Designing a small protein binder for ADP-ribosylation factor

The target is a eukaryotic ADP-ribosylation factor.

Target sequence: MFKAIYDFFFNYFKLFTGRDSRLLMLGLDGAGKTTLLYRLKIGEEISTVPTIGFNVESIKYKNVMMTVWDIGGQTKIRDLWKHYFYNTNGLVFLIDSNDRERLGEVKETMDYLRTHEELKKVPFLIMANKQDIKGCLSLEEIIEALELQNCKERKWYVQKLCAINGEGAYEGLEWLSKNM

Starting binder, the first reference: MEEFLKEEIAFVEFRIAAAEKYIASGEATGYHGNNDDSPEEQLRKSNEIKERVIARLKEYREILKEELKEVQQ

Co-folded model of the target and the binder:
């Protein structure tokens, strides 16, 4: 990847022209987190973080640190997650728009994140991935299912995404960069 | 190198066209939370973000075109 092209993507989001920024990227397994990172031209910067109990990946580039892991599963491991909530500036939450069966699990996890003290007032970018598939959840259905209309404590934004072709990625990240 | 640049330019042009098509459709592709915006204001804000993204994609396209010219010498 050419350095000039790579720098354009990072500078484009202002994440690399200002202060240090700490981001989280979360979502159930299969939601498309890795696909999105590669579409953003930062997939080669992924490294495994040494942890116990769950798999964490990080991207460190210039002033940005992004920490990535799959949510879901047993709630006991959530005590280990709080280690990564410290000084978070923005949270990206990916949803598989075609996985109606796990939407309750997504809701429960979102409620946990919304109420966590270390994430107080952290803006949430919710990316509704796999919107290219017919019959997917609409933005309205996602907002209603997650009860986001009641989320008054922070800035949030829901973005239609197709991580495979990058549709929606820049729009979502543009919002996040302006609201951190 | 030349093939990569040509493919990336085509991808950028696809992305610009897709965003322009959404603007023309009148369908919002994002929803700003925690406000009292009408559906019309939500659409306007969604399109405003897309217009900024289109402008930046056009800048990227020009960078790619310049790199391609250099490779083709």
């Amino acid at each position: 990847m050419f350095k000039a092209i790579y720098d354009f993507f990072f500078n484009y989001f202002k994440l690399f022209t200002g202060r240090d920024s700490r981001l989280l990227m979360l979502g159930l397994d299969g939601a498309g987190k890795t696909t999105l990172l590669y579409r953003l031209k930062i997939g080669e910067e992924i490294s495994t973080v040494p942890t116990i109990g769950f798999n964490v990946e990080s991207i460190k580039y210039k002033n940005v640190m992004m920490t990535v892991w799959d949510i879901g599963g047993q709630t006991k491991i959530r005590d280990l997650w709080k280690h990564y909530f410290y000084n978070t500036n923005g949270l990206v939450f990916l949803i598989d728009s075609n996985d109606r069966e796990r939407l309750g699990e997504v809701k429960e996890t979102m409620d946990y994140l919304r109420t966590h003290e270390e994430l107080k007032k952290v803006p949430f970018l919710i990316m509704a991935n796999k919107q290219d598939i017919k019959g997917c959840l609409s933005l309205e259905e996602i907002i209603e299912a997650l009860e986001l209309q009641n989320c008054k404590e922070r800035k949030w934004y829901v973005q239609k995404l197709c991580a495979i072709n990058g549709e929606g990625a820049y729009e979502g990240l543009e919002w996040l960069s302006k609201n951190m | 190198m030349e093939e990569f640049l040509k493919e990336e330019i085509a991808f950028v042009e696809f992305r610009i066209a897709a965003a322009e098509k959404y603007i023309a459709s009148g369908e919002a592709t994002g929803y700003h939370g925690n406000n009292d915006d009408s559906p019309e204001e939500q659409l306007r804000k969604s399109n405003e973000i897309k217009e900024r993204v289109i402008a930046r994609l056009k800048e990227y396209r020009e960078i790619l075109k310049e790199e391609l010219k250099e490779v083709q010498q």

Nothing here is measured: all structures and effects on binding come from a predictive model.

1. In what direction, if any, would the binder replacements L5->N and E59->D move binding? Result: Neither way; predicted binding stays put. Position 5, in the first helix, only grazes the target with either side chain. In the second helix, the shorter D59 loses the contact E59 makes with target F8, and binder I63 also leaves that ring. These contacts appear dispensable. The reference is unchanged.

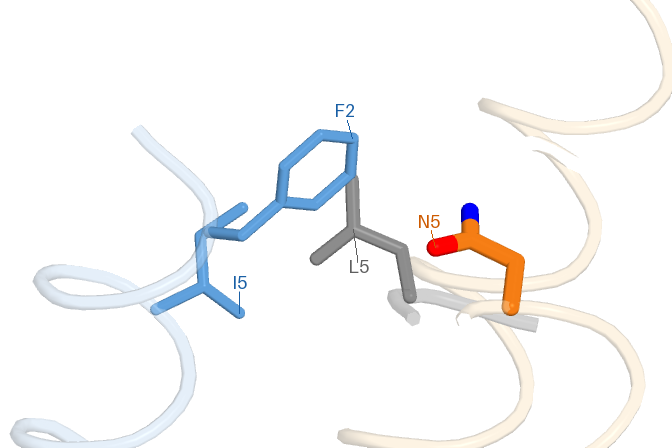
L5->N near target F2 and I5, with the old side chain gray, the new one orange and target residues blue. Throughout, dashed lines are the polar contacts of just the one model drawn; some don't hold up in repeat predictions, and the text doesn't count them.

2. Could R15->Q with Y60->F weaken the interaction? Result: Unlikely; the pair is predicted to strengthen it. In the first helix, R15 forms a salt bridge with target E171 and a hydrogen bond to the backbone of target G166. Q15 gives these up, bonds to the backbone of target N165 and stays against target Y170. In the second helix, F60 keeps target I5 and F8 while trading target F9 for A4, a greasy patch that plausibly has no need of a hydroxyl. The credit cannot be divided. This variant becomes the reference.

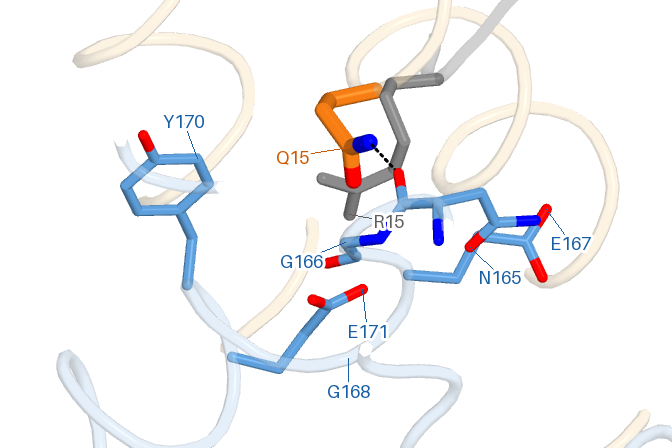
R15->Q beside target N165, G166, Y170 and E171.

3. Would a variant with Y31->M and I49->L outcompete the reference? Result: No, it is predicted to lose. Position 31 lies in a short binder strand and keeps its backbone hydrogen bond with target V158, but methionine exchanges target W156 for L139 and E140. In the second helix, L49 retains target Y157, E174 and W175 but loses E171. A more flexible chain at 31 or altered branching at 49 could loosen the fit. Neither replacement is kept.

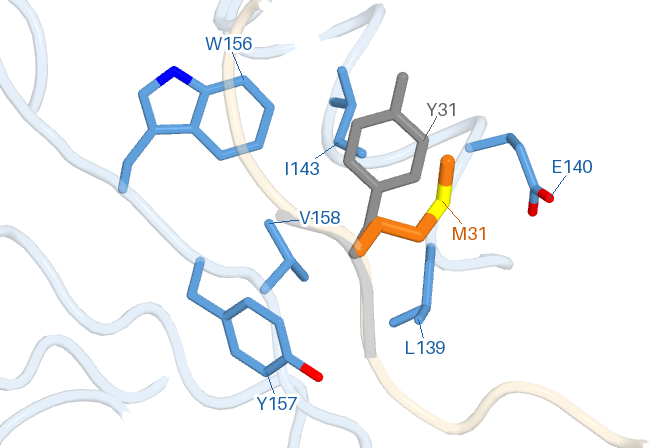
Y31->M among target L139, E140, I143 and W156.

4. Is the variant with F11->S, V53->F and E67->M a stronger binder? Result: No, it is predicted to be far weaker. F11, in the first helix, rests against target R39, G166 and Y170, whereas serine only brushes R39. V53, in the second helix, fits against target Y170, E171 and E174, but the bulkier phenylalanine keeps only Y170. M67 reaches target F2, and the binder shifts on the target. A gap at 11 and crowding at 53 are both plausible causes. The reference stands.

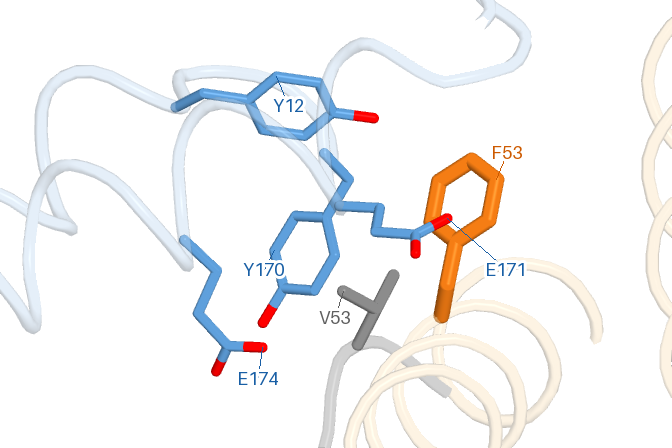
V53->F near target Y170, E171 and E174.

5. Suppose A18->S, E27->R and A28->F were introduced. What would happen to binding? Result: Little change is predicted. S18, in the first helix, adds a hydrogen bond to target E167, which alanine already touches. In the loop, R27 forfeits the salt bridge between E27 and target K160, and F28 finds no lasting partner. Either these polar contacts are worth little, or gain and loss cancel. The reference stays.

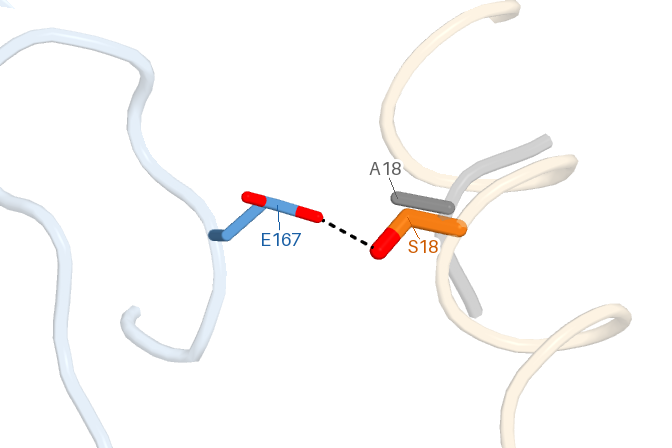
A18->S beside target E167.

6. If we make Y31->W and N34->I, do we lose affinity? Result: Yes, predicted affinity falls sharply. W31 meets target I143 and W156 just as tyrosine does, and still bonds to the backbone of target V158. In the loop after the strand, N34 touches target K152 and hydrogen bonds to the backbone of target R154. Isoleucine has no polar group for that bond and lies against target K155 instead. Added bulk at either position may strain the strand, though the contacts do not settle which. Both replacements are dropped.

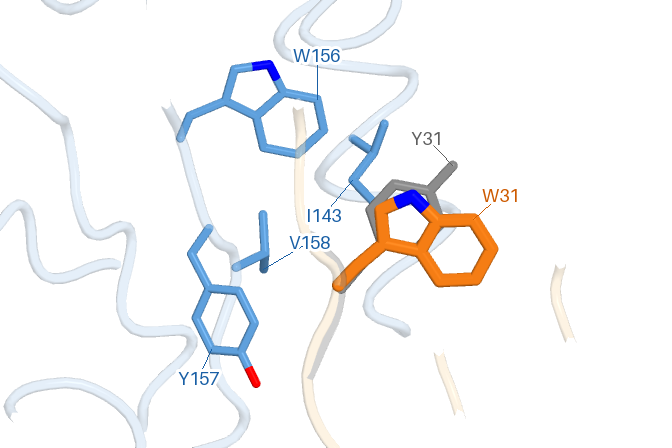
Y31->W near target I143, W156 and V158.

7. In what direction, if any, would N34->A with F60->Y move binding? Result: Predicted binding holds about level. A34 also lacks the hydrogen bond to target R154, so that loss alone probably does not explain variant 6. Y60 still covers target I5 and F8, suggesting that either ring serves. This hints that Q15 matters more in variant 2, though the accompanying replacement prevents a clean test. The reference is retained.

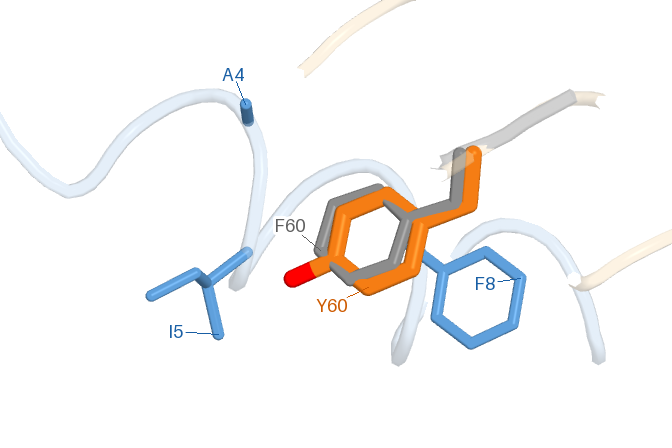
F60->Y beside target A4, I5 and F8.

8. Could Y31->I, H32->L and S46->N together weaken the interaction? Result: Unlikely; the model expects them to strengthen it. I31 leaves target W156 and lies against target L139, E140 and I143, preserving the backbone bond to target V158. Its branched shape generally suits strands, which may distinguish it from M31, whose partners are the same. L32 touches target Y157, as histidine does, while position 46 in the second helix only skims that ring before and after. Binder N34 gains a hydrogen bond to the backbone of target K152. No single cause stands out. This variant becomes the reference.

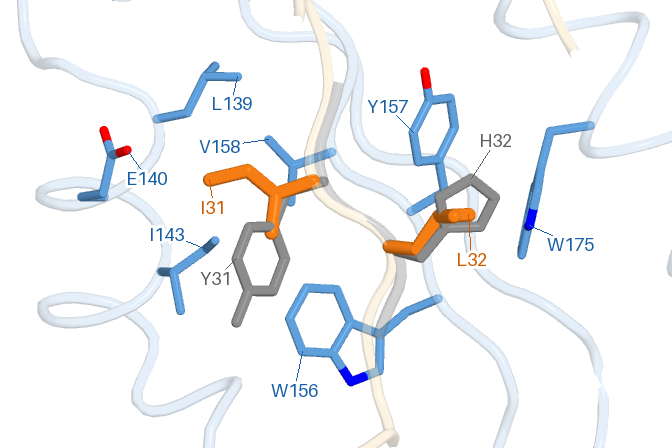
Y31->I and H32->L near target L139, E140, I143 and Y157.

9. Would a variant with F14->M, R56->I and F60->I outcompete the reference? Result: No, the prediction puts it behind. M14, in the first helix, keeps target N165 but loses E167. In the second helix, R56 touches target F13 and forms a salt bridge with target E174, despite the like charge of target K178 nearby. I56 replaces these with nonpolar contacts to target Y12 and L15. I60 loses hold of target I5 and F8, probably because it lacks the ring's reach. Any of these losses could contribute, and the reference stands.

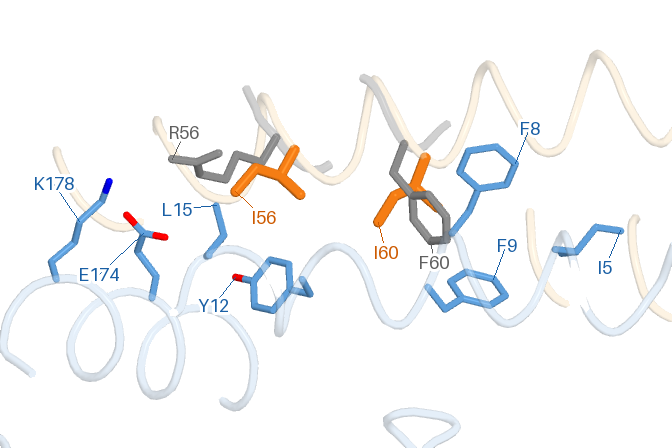
R56->I and F60->I near target I5, F8, Y12, L15 and E174.

10. Is the variant with I49->A and R56->V a stronger binder? Result: No, its predicted binding is much weaker. I49 spans target Y157, E171, E174 and W175, while alanine only grazes E174. V56 touches target F10 and Y170 but cannot form the salt bridge. Binder F11 and Q15 also lose target Y170, suggesting that shrinking these side chains unsettles the neighboring helix. Neither replacement is kept.

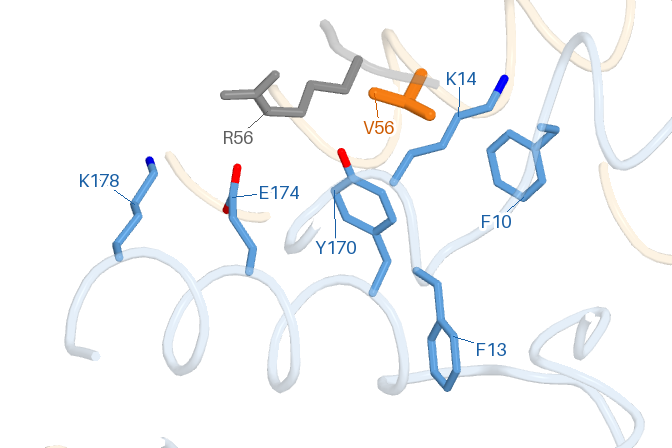
R56->V near target F10, F13, Y170 and E174.

11. Suppose E27->S and L32->V were introduced. What would happen to binding? Result: Probably very little, by the model's estimate. S27 gives up the salt bridge with target K160, and V32 still touches target Y157. With variant 5, this suggests that the bridge is optional, perhaps because water competes for it. The reference is unchanged.

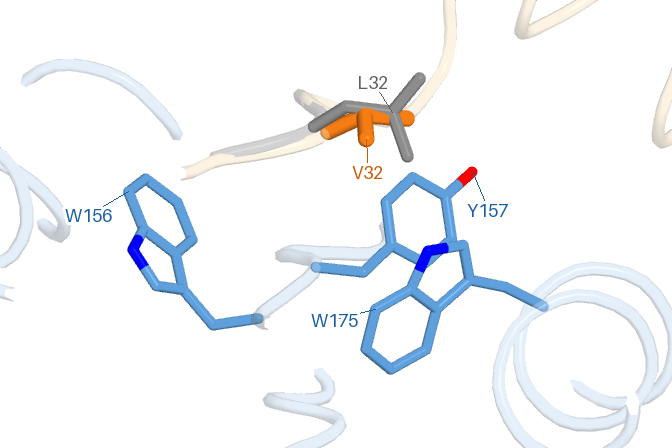
L32->V beside target W156, Y157 and W175.

12. If we make F11->I, V53->A and F60->M, do we lose affinity? Result: Yes, computed affinity drops steeply. I11 makes only glancing contact with target R39 and N165, so greasiness alone does not seem to replace the ring. A53 loses target E174, and M60 keeps target F8 but trades I5 for N11. Binder Q15 also leaves target Y170. Thinner packing along both helices is a likely explanation. The reference stays.

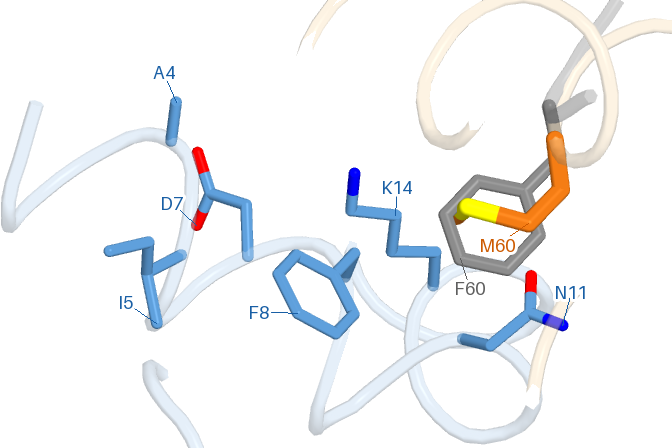
F60->M near target I5, F8 and N11.

13. In what direction, if any, would F4->K, Q15->E and R52->H move binding? Result: Downward, according to the prediction. K4, early in the first helix, still touches target F2. E15 stays against target Y170 but loses the backbone hydrogen bond to target N165, and it brings negative charge toward acidic target E167 and E171. In the second helix, H52 exchanges a salt bridge with target E174 for a hydrogen bond to target K178. Poorer charge matching may be responsible. None is carried forward.

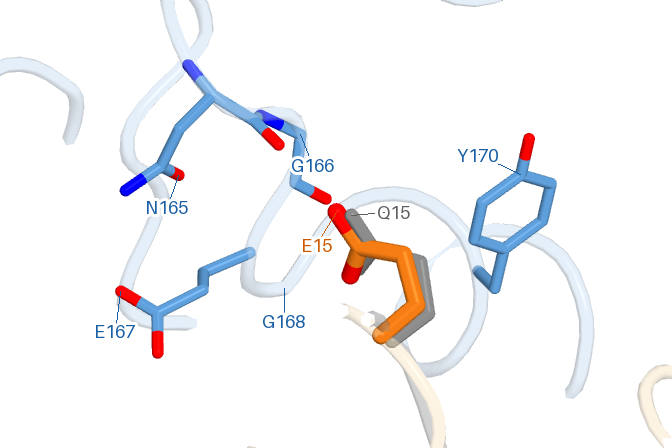
Q15->E beside target N165, G166, E167 and Y170.

14. Could I31->Y with L32->H weaken the interaction? Result: Unlikely; it is expected to stay similar. Y31 regains target W156 in place of L139 and E140, H32 touches target Y157, and binder T29 gains a hydrogen bond to target E171. These reversions leave only S46->N from variant 8. That replacement may therefore contribute to the earlier gain, although its faint contact does not explain how. The reference is retained.

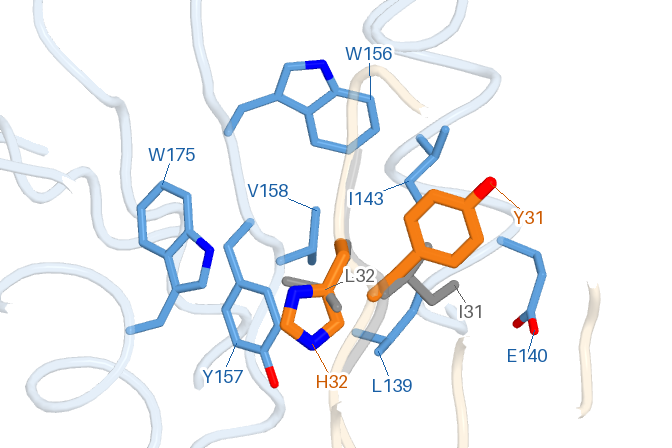
I31->Y and L32->H near target I143, W156, Y157 and V158.

15. Would a variant with F11->Y, G33->Q and K50->F outcompete the reference? Result: No, it is predicted to lose badly. The model cannot place it reliably, so its contacts are unknown. In the reference, F11 lies against target R39, G166 and Y170, loop residue G33 bonds backbone to backbone with target W156, and K50 in the second helix touches target E171. An added hydroxyl, a side chain where glycine has none, or a ring beside an acid could each interfere. The reference stands.

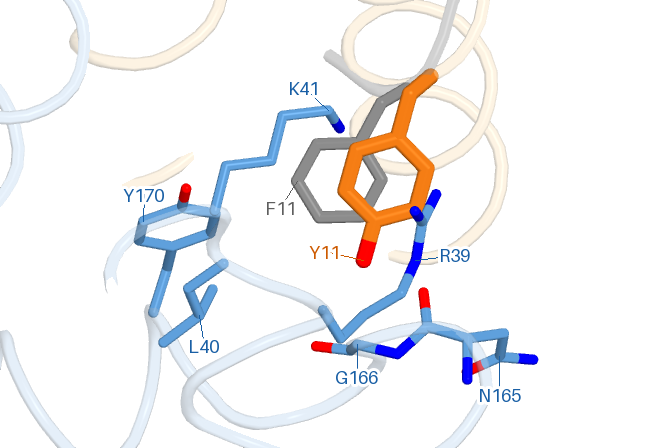
F11->Y, with the variant laid onto the reference's pose, near target R39, N165, G166 and Y170.

The best design is variant 8, carrying R15->Q, Y31->I, H32->L, S46->N and Y60->F. Its interface is confidently modelled, and its predicted binding is far better than that of the starting binder.

Final sequence: MEEFLKEEIAFVEFQIAAAEKYIASGEATGILGNNDDSPEEQLRKNNEIKERVIARLKEFREILKEELKEVQQ

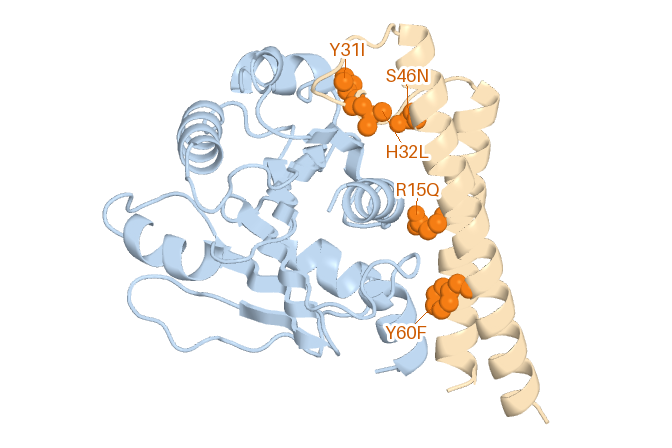
The final complex, with the target pale blue, the binder pale orange and side chains that differ from the start as orange spheres.

Because replacements come in groups, preferences at single positions are inferences. The predictions favor a binder that fits closely around target Y170 and E174: phenylalanine at binder position 11, neutral glutamine at 15, isoleucine at 49 and valine at 53. They favor arginines at 52 and 56 to pair with target E174, and an aromatic ring at 60 over target I5 and F8. They also favor backbone pairing with target W156 through K160, keeping glycine at 33, isoleucine or tyrosine at 31, and asparagine at 46. Positions 5, 27, 32 and 59 appear forgiving. The models argue against giving up the rings at 11 and 60, shrinking 49, resizing 53, making 56 nonpolar, placing an acid at 15, or combining tryptophan at 31 with isoleucine at 34.